Side-chain changes in a minibinder against a hydrogenase maturation protease

The target is a hydrogenase maturation protease from Thermoplasmata, possibly a single domain of it, and the binder has 66 residues. All structures and outcomes here come from computation rather than measurement, so real binding may differ.

Target sequence: MSKIIVGVGNPLLGNDGIGIIIADMLRDMFKDIYYDIKIESSMAGGIEICEMIAGFDFAIIIDAYMGENEGNVRELSIDEYEGRVSHDVNFASAYNTLKNYIKMPELRIIGIEISDVDFGEISEEVKKAIPVVLNKIEEIMREKNACRES

Starting design: SAKARFRELLQGFSIRHLALFLMGEPLPPIPGLTDAERDEAADLMDELQRTDPAGFAAIVREVFAR

Predicted starting complex, target first:
């Protein structure tokens, strides 16, 4: 089963860089544990993410979303995930259209709630999300490995 | 044939270009294709989707299988 994790964001915009920070951490943590997973970072919009994940069996997207409860971690449905709109096309629309023609992966989307996107360091509230997201991803990876053994 | 020409032109498409077409969005300039070739590809895709949707899907799947 081919797997990809994509951390999405802009590292120059404070909290908006959290998905990319987590992807970098996962790449280091998984390099000697999992050999069948690709870990990518992207600053791009929804269609570009679809292009990156196309042909994989399973994908995890890690991205920030705007809200009032900074640092909150949720698994998002595809309908809740707006993504980064490019040319009036969002991630959900592109994914749902493409899957009728080409191989698209089963998706899990992990959202980190942020309240602003100012220049600077990530906030302490968002830093507290890091271990929560890492644990969630390890749970997902154990579930996928347990299903294979069944 | 129309399918052979479509297959040839589709080699210049990225998945991004395919998504834009399928969603009814204007196609941007495509590296490696002239504007006339891009417009020809769009016309062939429209015609083939109407006249042979299974054949259209098979060619798309073949080209993007990698």

The binder's second helix makes most of the contact. Its I15, L18, A19, L20, L22 and M23 cover a largely nonpolar target patch that includes I47, V89, A94, T97, L98, Y101 and I102, while its R16 forms a salt bridge with target E48. From the fourth helix, F56 and A57 meet target Y101, and F64 meets target I102. Every change is made in the binder, starting from the running best.

The first round combines I15L and A19Q. I15 lies against target E51, L98 and I102, and A19 against L98. The sequence containing both is predicted to bind more loosely. L15 keeps the same partners and Q19 hydrogen bonds to the backbone of target I47, but binder L18 loses touch with target L98. The longer glutamine may shift the helix, though either change could be responsible.

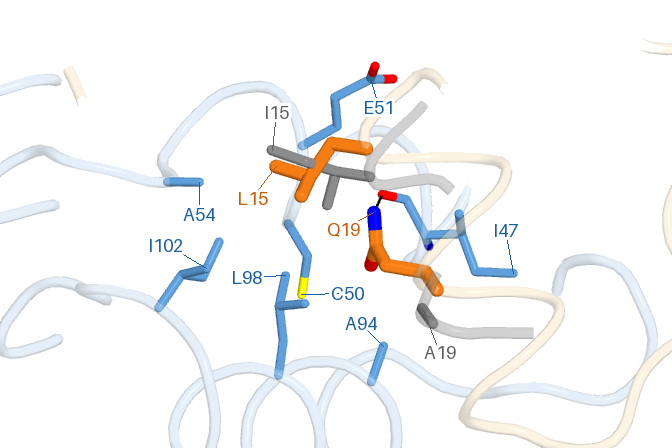
I15L and A19Q near target I47, E51, L98 and I102, with old side chains gray, new ones orange and target residues blue. Here and below, any dashes link polar atoms that lie close in one sampled model; the text follows the consensus of the predictions, so the two can differ.

Next come I15Y and F56L, at that same isoleucine and at a phenylalanine resting on target Y101. In silico, affinity declines sharply relative to the running best. The model cannot place this binder with confidence. Tyrosine may be too bulky at 15, and leucine gives up an aromatic contact at 56.

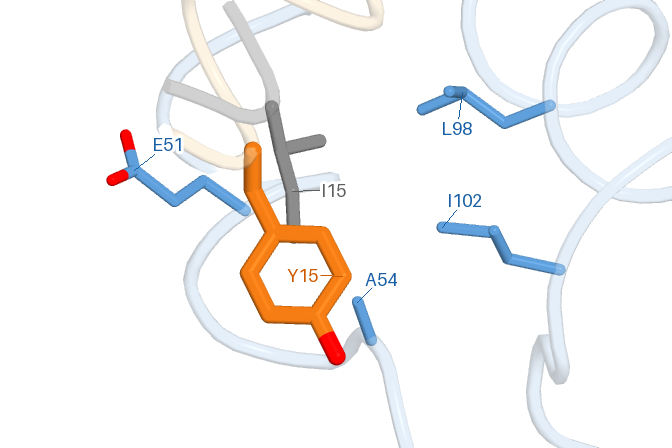
I15Y beside target E51, A54, L98 and I102.

The following round pairs E25D, at a loop residue that only grazes target D88 and V89, with F56Y, opposite target Y101. The variant shows reduced predicted binding. D25 makes no lasting contact, and although Y56 still meets Y101, binder Q49 loses its hydrogen bond to that residue. The added hydroxyl may disturb this corner.

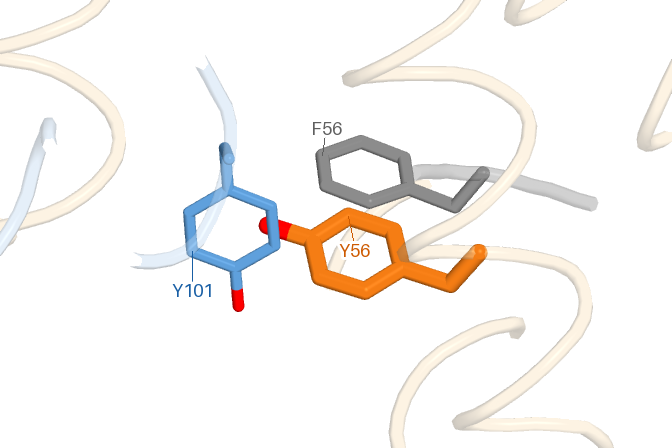
F56Y beside target Y101.

M23D and Q49L follow. M23 spans target V89, S93, A94 and T97, and Q49 hydrogen bonds to target Y101. As a result of the pair, predicted affinity decreases. No reliable pose emerges. Burying a short, charged aspartate where methionine lay is probably costly, and leucine cannot supply the hydrogen bond.

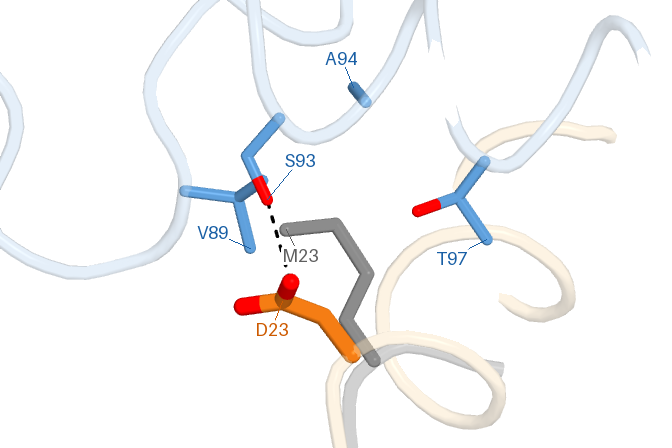
M23D beside target V89, S93, A94 and T97.

I15V is tried alone, shortening the side chain that meets target E51, L98 and I102. This sequence is predicted to bind more tightly. V15 keeps those partners and adds target A54, and binder S14 gains a hydrogen bond to E51, although the Q49 bond disappears. One carbon fewer seems to let the start of the helix settle closer. I15V is carried forward.

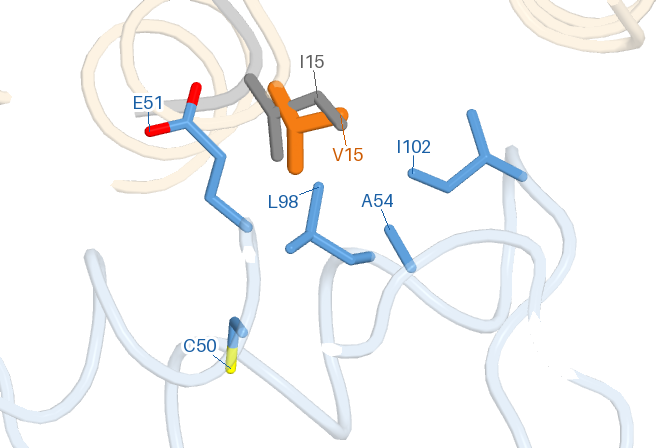
I15V among target C50, E51, A54, L98 and I102.

The next round joins L18F to F56Y, at residues touching target L98 and Y101 respectively. Computed affinity falls far below the running best. F18 leaves L98 for Y101, Y56 stays there, and binder A57 loses its contact with Y101. Two enlarged side chains may be crowding one target ring.

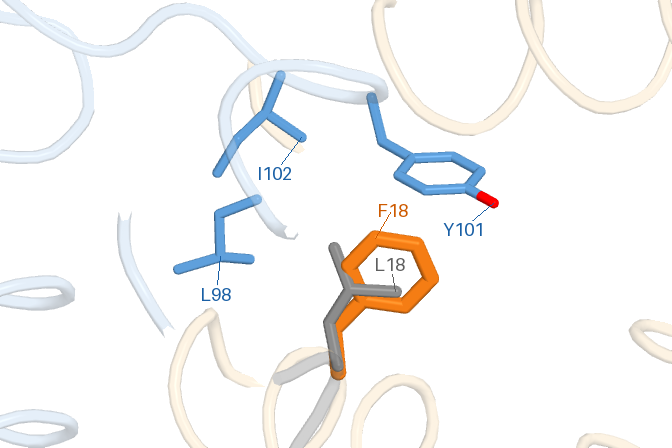
L18F near target L98, Y101 and I102.

E25K and A57L are then made together. In the running best, E25 touches target V89 and sits near the similarly charged D88, while A57 touches target Y101. The variant shows improved binding in the model. K25 retains V89 without the charge repulsion, and L57 offers Y101 a larger nonpolar surface. Either could explain the gain, and both are kept.

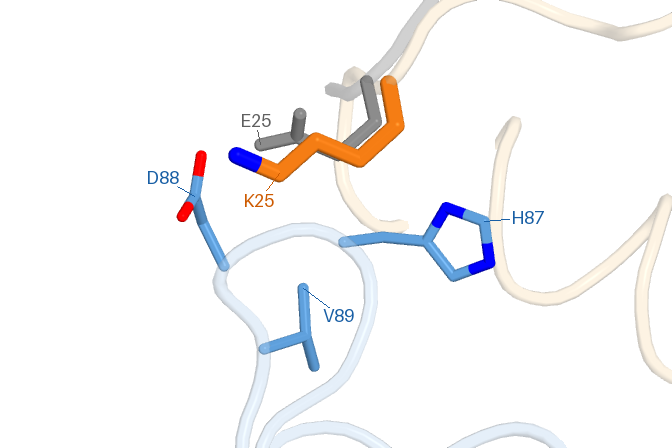
E25K beside target H87, D88 and V89.

A19W and R61L come next. A19 faces target L98, and R61 now hydrogen bonds to the backbone of target N100. With these changes, predicted affinity drops steeply. The model finds no convincing placement. Tryptophan probably overfills the space around the alanine, and leucine has no side-chain donor for the bond.

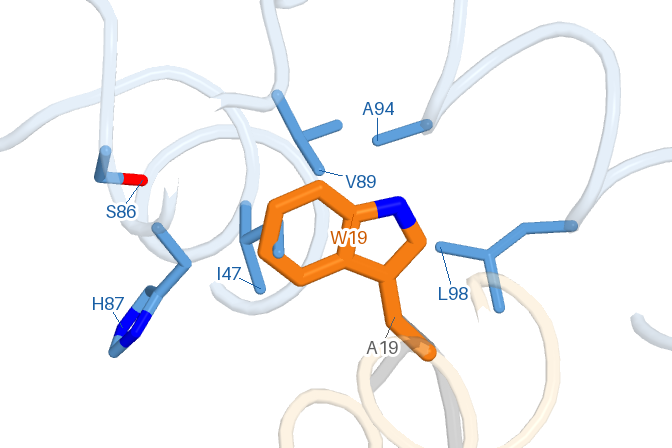
A19W, overlaid on the earlier design's pose, near target I47, V89, A94 and L98.

Another round combines R16Q with R61V. R16 lies along target I47, E48 and E51, and R61 bonds to the target N100 backbone. The sequence is expected to bind much more loosely. Its pose is uncertain. Both arginines are gone, so the loss may reflect the missing positive charge beside the target glutamates, the missing hydrogen bond, or both.

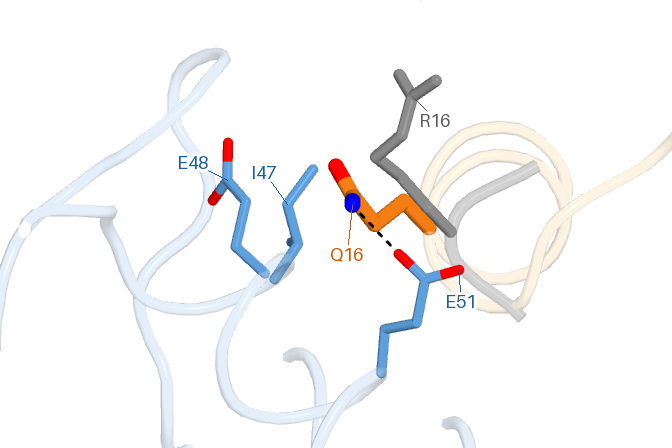
R16Q beside target I47, E48 and E51.

F21Y and A42I alter the second and third helices at positions with no persistent target contact. In silico, affinity improves over the running best. Neither new side chain engages the target, so the contacts do not explain the result; an effect on the binder's own fold is possible. Both changes are retained.

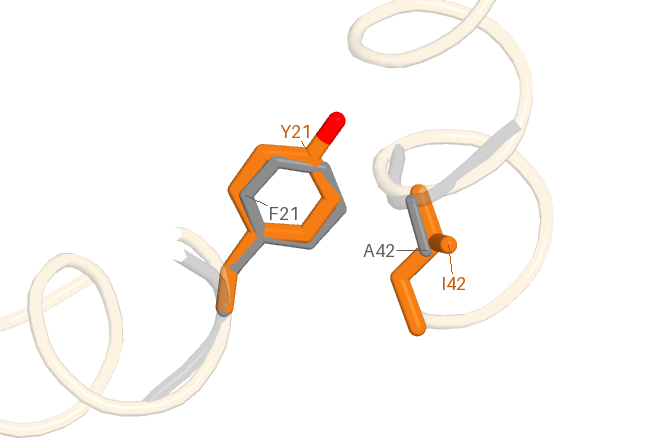
F21Y and A42I, with no target residue close enough to be drawn.

V15K is paired with M23L. V15 nestles among target E51, A54, L98 and I102, and M23 reaches target V89, S93 and T97. The variant shows greatly reduced predicted binding. It has no dependable pose. Despite the nearby glutamate, lysine probably suits this snug, mostly nonpolar site poorly, and branched leucine may not follow methionine's path.

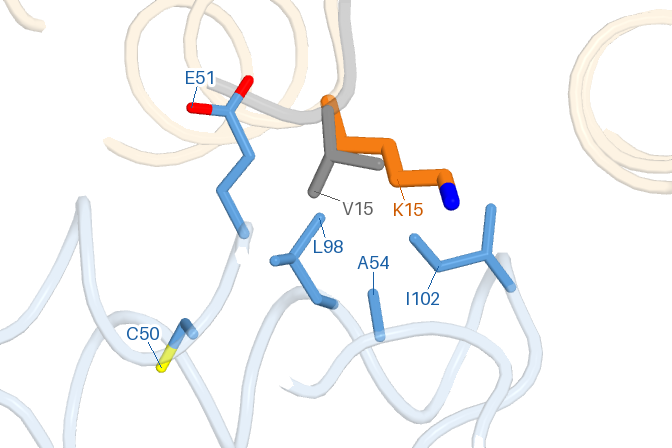
V15K among target C50, E51, A54, L98 and I102.

K25E and E62D follow. K25 rests on target V89, and E62 has no regular target partner. As a result of these changes, modelled affinity decreases. D62 also stays clear of the target, while E25 keeps V89 but again puts a negative charge near target D88. That repulsion is the likelier cause, though it is not tested alone.

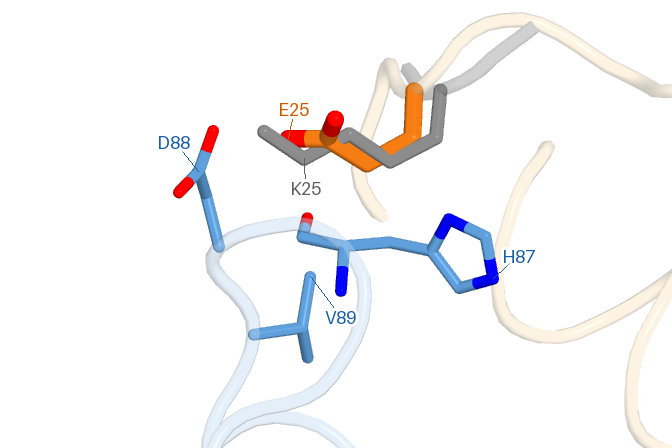
K25E beside target H87, D88 and V89.

R61F alone replaces the arginine, which in the running best bonds to the backbones of target N100 and Y101. The sequence is predicted to bind far more loosely. F61 touches target I102 but makes neither bond. Nonpolar contact apparently cannot replace them, consistent with the rounds that put leucine or valine here.

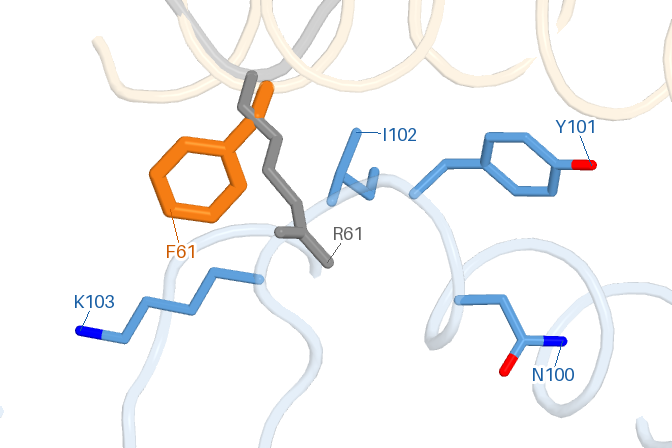
R61F near target N100, Y101, I102 and K103.

The next changes are R16N and L57I. R16 lies against target I47 and E48 and has a backbone hydrogen bond with E51, while L57 meets target Y101. Computed affinity declines steeply. N16 keeps I47 and the backbone bond but no longer reaches E48, and binder S14 loses its bond to E51. I57 still meets Y101. Arginine's length and charge seem to be missed, although isoleucine may contribute.

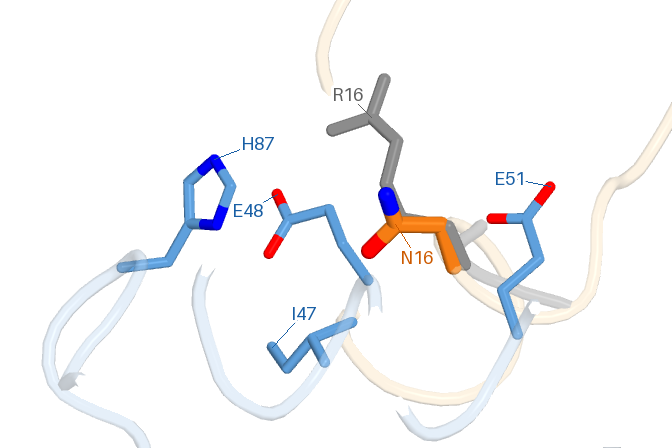
R16N near target I47, E48, E51 and H87.

A2R, away from the interface in the first helix, accompanies A19V, opposite target L98. The variant shows weaker binding in the model. R2 makes no stable contact. V19 adds target I47 and A94, yet binder R61 loses its bond to target N100. As with glutamine and tryptophan, extra bulk at 19 may unseat the binder.

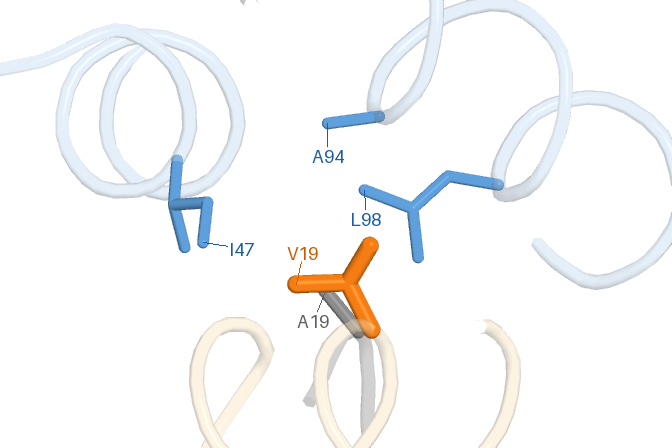
A19V among target I47, A94 and L98.

F64W enlarges the ring that rests on target I102. As a result, predicted affinity decreases. W64 touches the same residue and gains no new partner, so the contacts offer no clear reason.

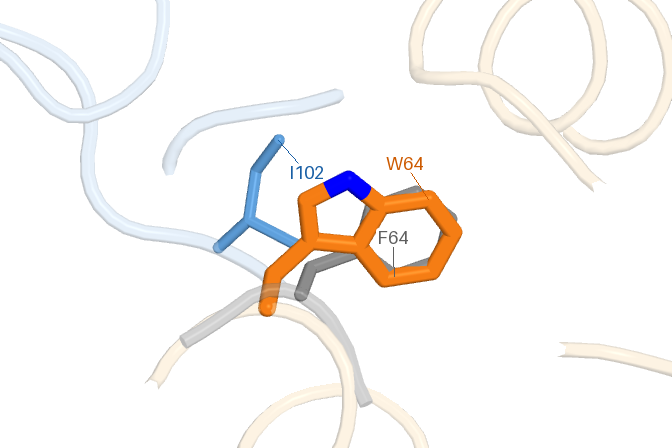
F64W beside target I102.

L18M and K25R change residues that touch target L98 and V89 respectively. The sequence containing them is expected to bind more loosely. R25 keeps V89 and adds hydrogen bonds to the backbones of target H87 and D88, but M18 has no consistent target contact. The lost packing may outweigh the new bonds.

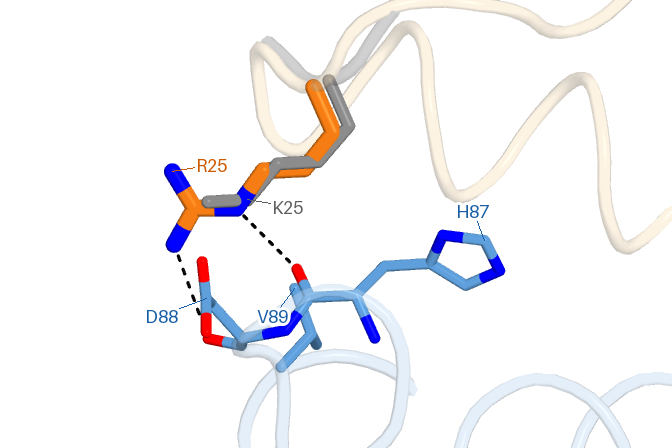
K25R beside target H87, D88 and V89.

L22Q alone replaces a leucine lying across target T97 and Y101. In silico, affinity drops far below the running best. Q22 still touches Y101 and hydrogen bonds to it, but loses T97. A polar amide is probably a poor trade for nonpolar cover here.

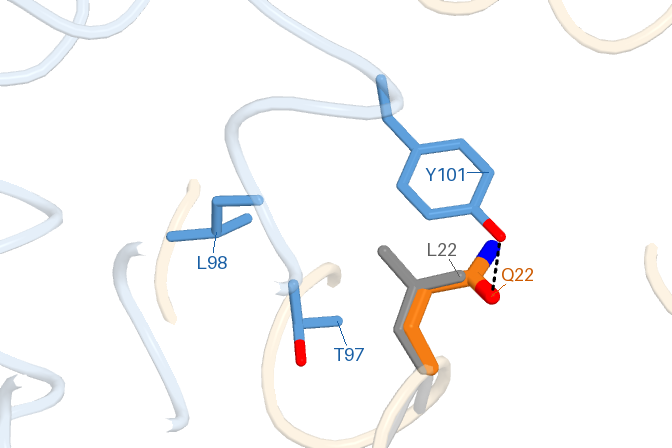
L22Q near target T97, L98 and Y101.

The best design overall carries I15V, F21Y, E25K, A42I and A57L. It is predicted to bind far better than the start, and its interface is modelled with confidence.

Final design: SAKARFRELLQGFSVRHLALYLMGKPLPPIPGLTDAERDEAIDLMDELQRTDPAGFLAIVREVFAR

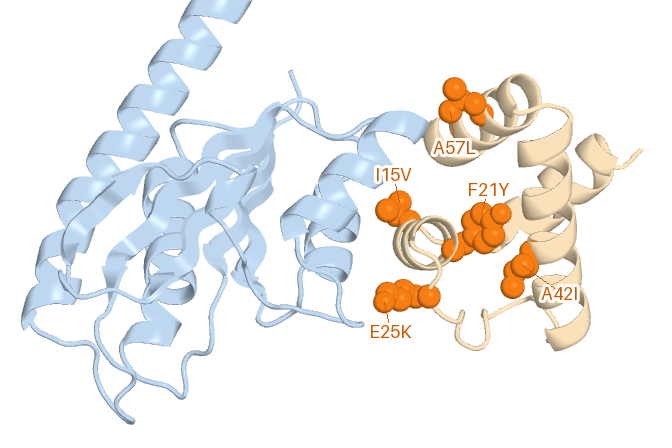
The final complex, with the target pale blue, the binder pale orange and side chains that differ from the start as orange spheres.

Against this target, the predictions favor a closely fitted nonpolar helix face: a compact valine at binder position 15, alanine at 19, leucines at 18, 20 and 22, and methionine at 23, together covering target I47, V89, T97, L98, Y101 and I102. From the fourth helix, they favor F56 and L57 against target Y101 and F64 against I102.

Around that core, the model prefers arginine at binder position 16 beside target E48, serine at 14 bonding to target E51, lysine at 25 near target D88, and arginine at 61 bonding to the backbone of target N100 and Y101. It disfavors added bulk at 15, 19, 56 and 64, polar or charged groups at 15, 22 and 23, negative charge at 25, and nonpolar replacements at 61. The preferences at 15, 22, 61 and 64 draw on single changes, while the rest come from paired changes or modelled contacts alone and are less certain.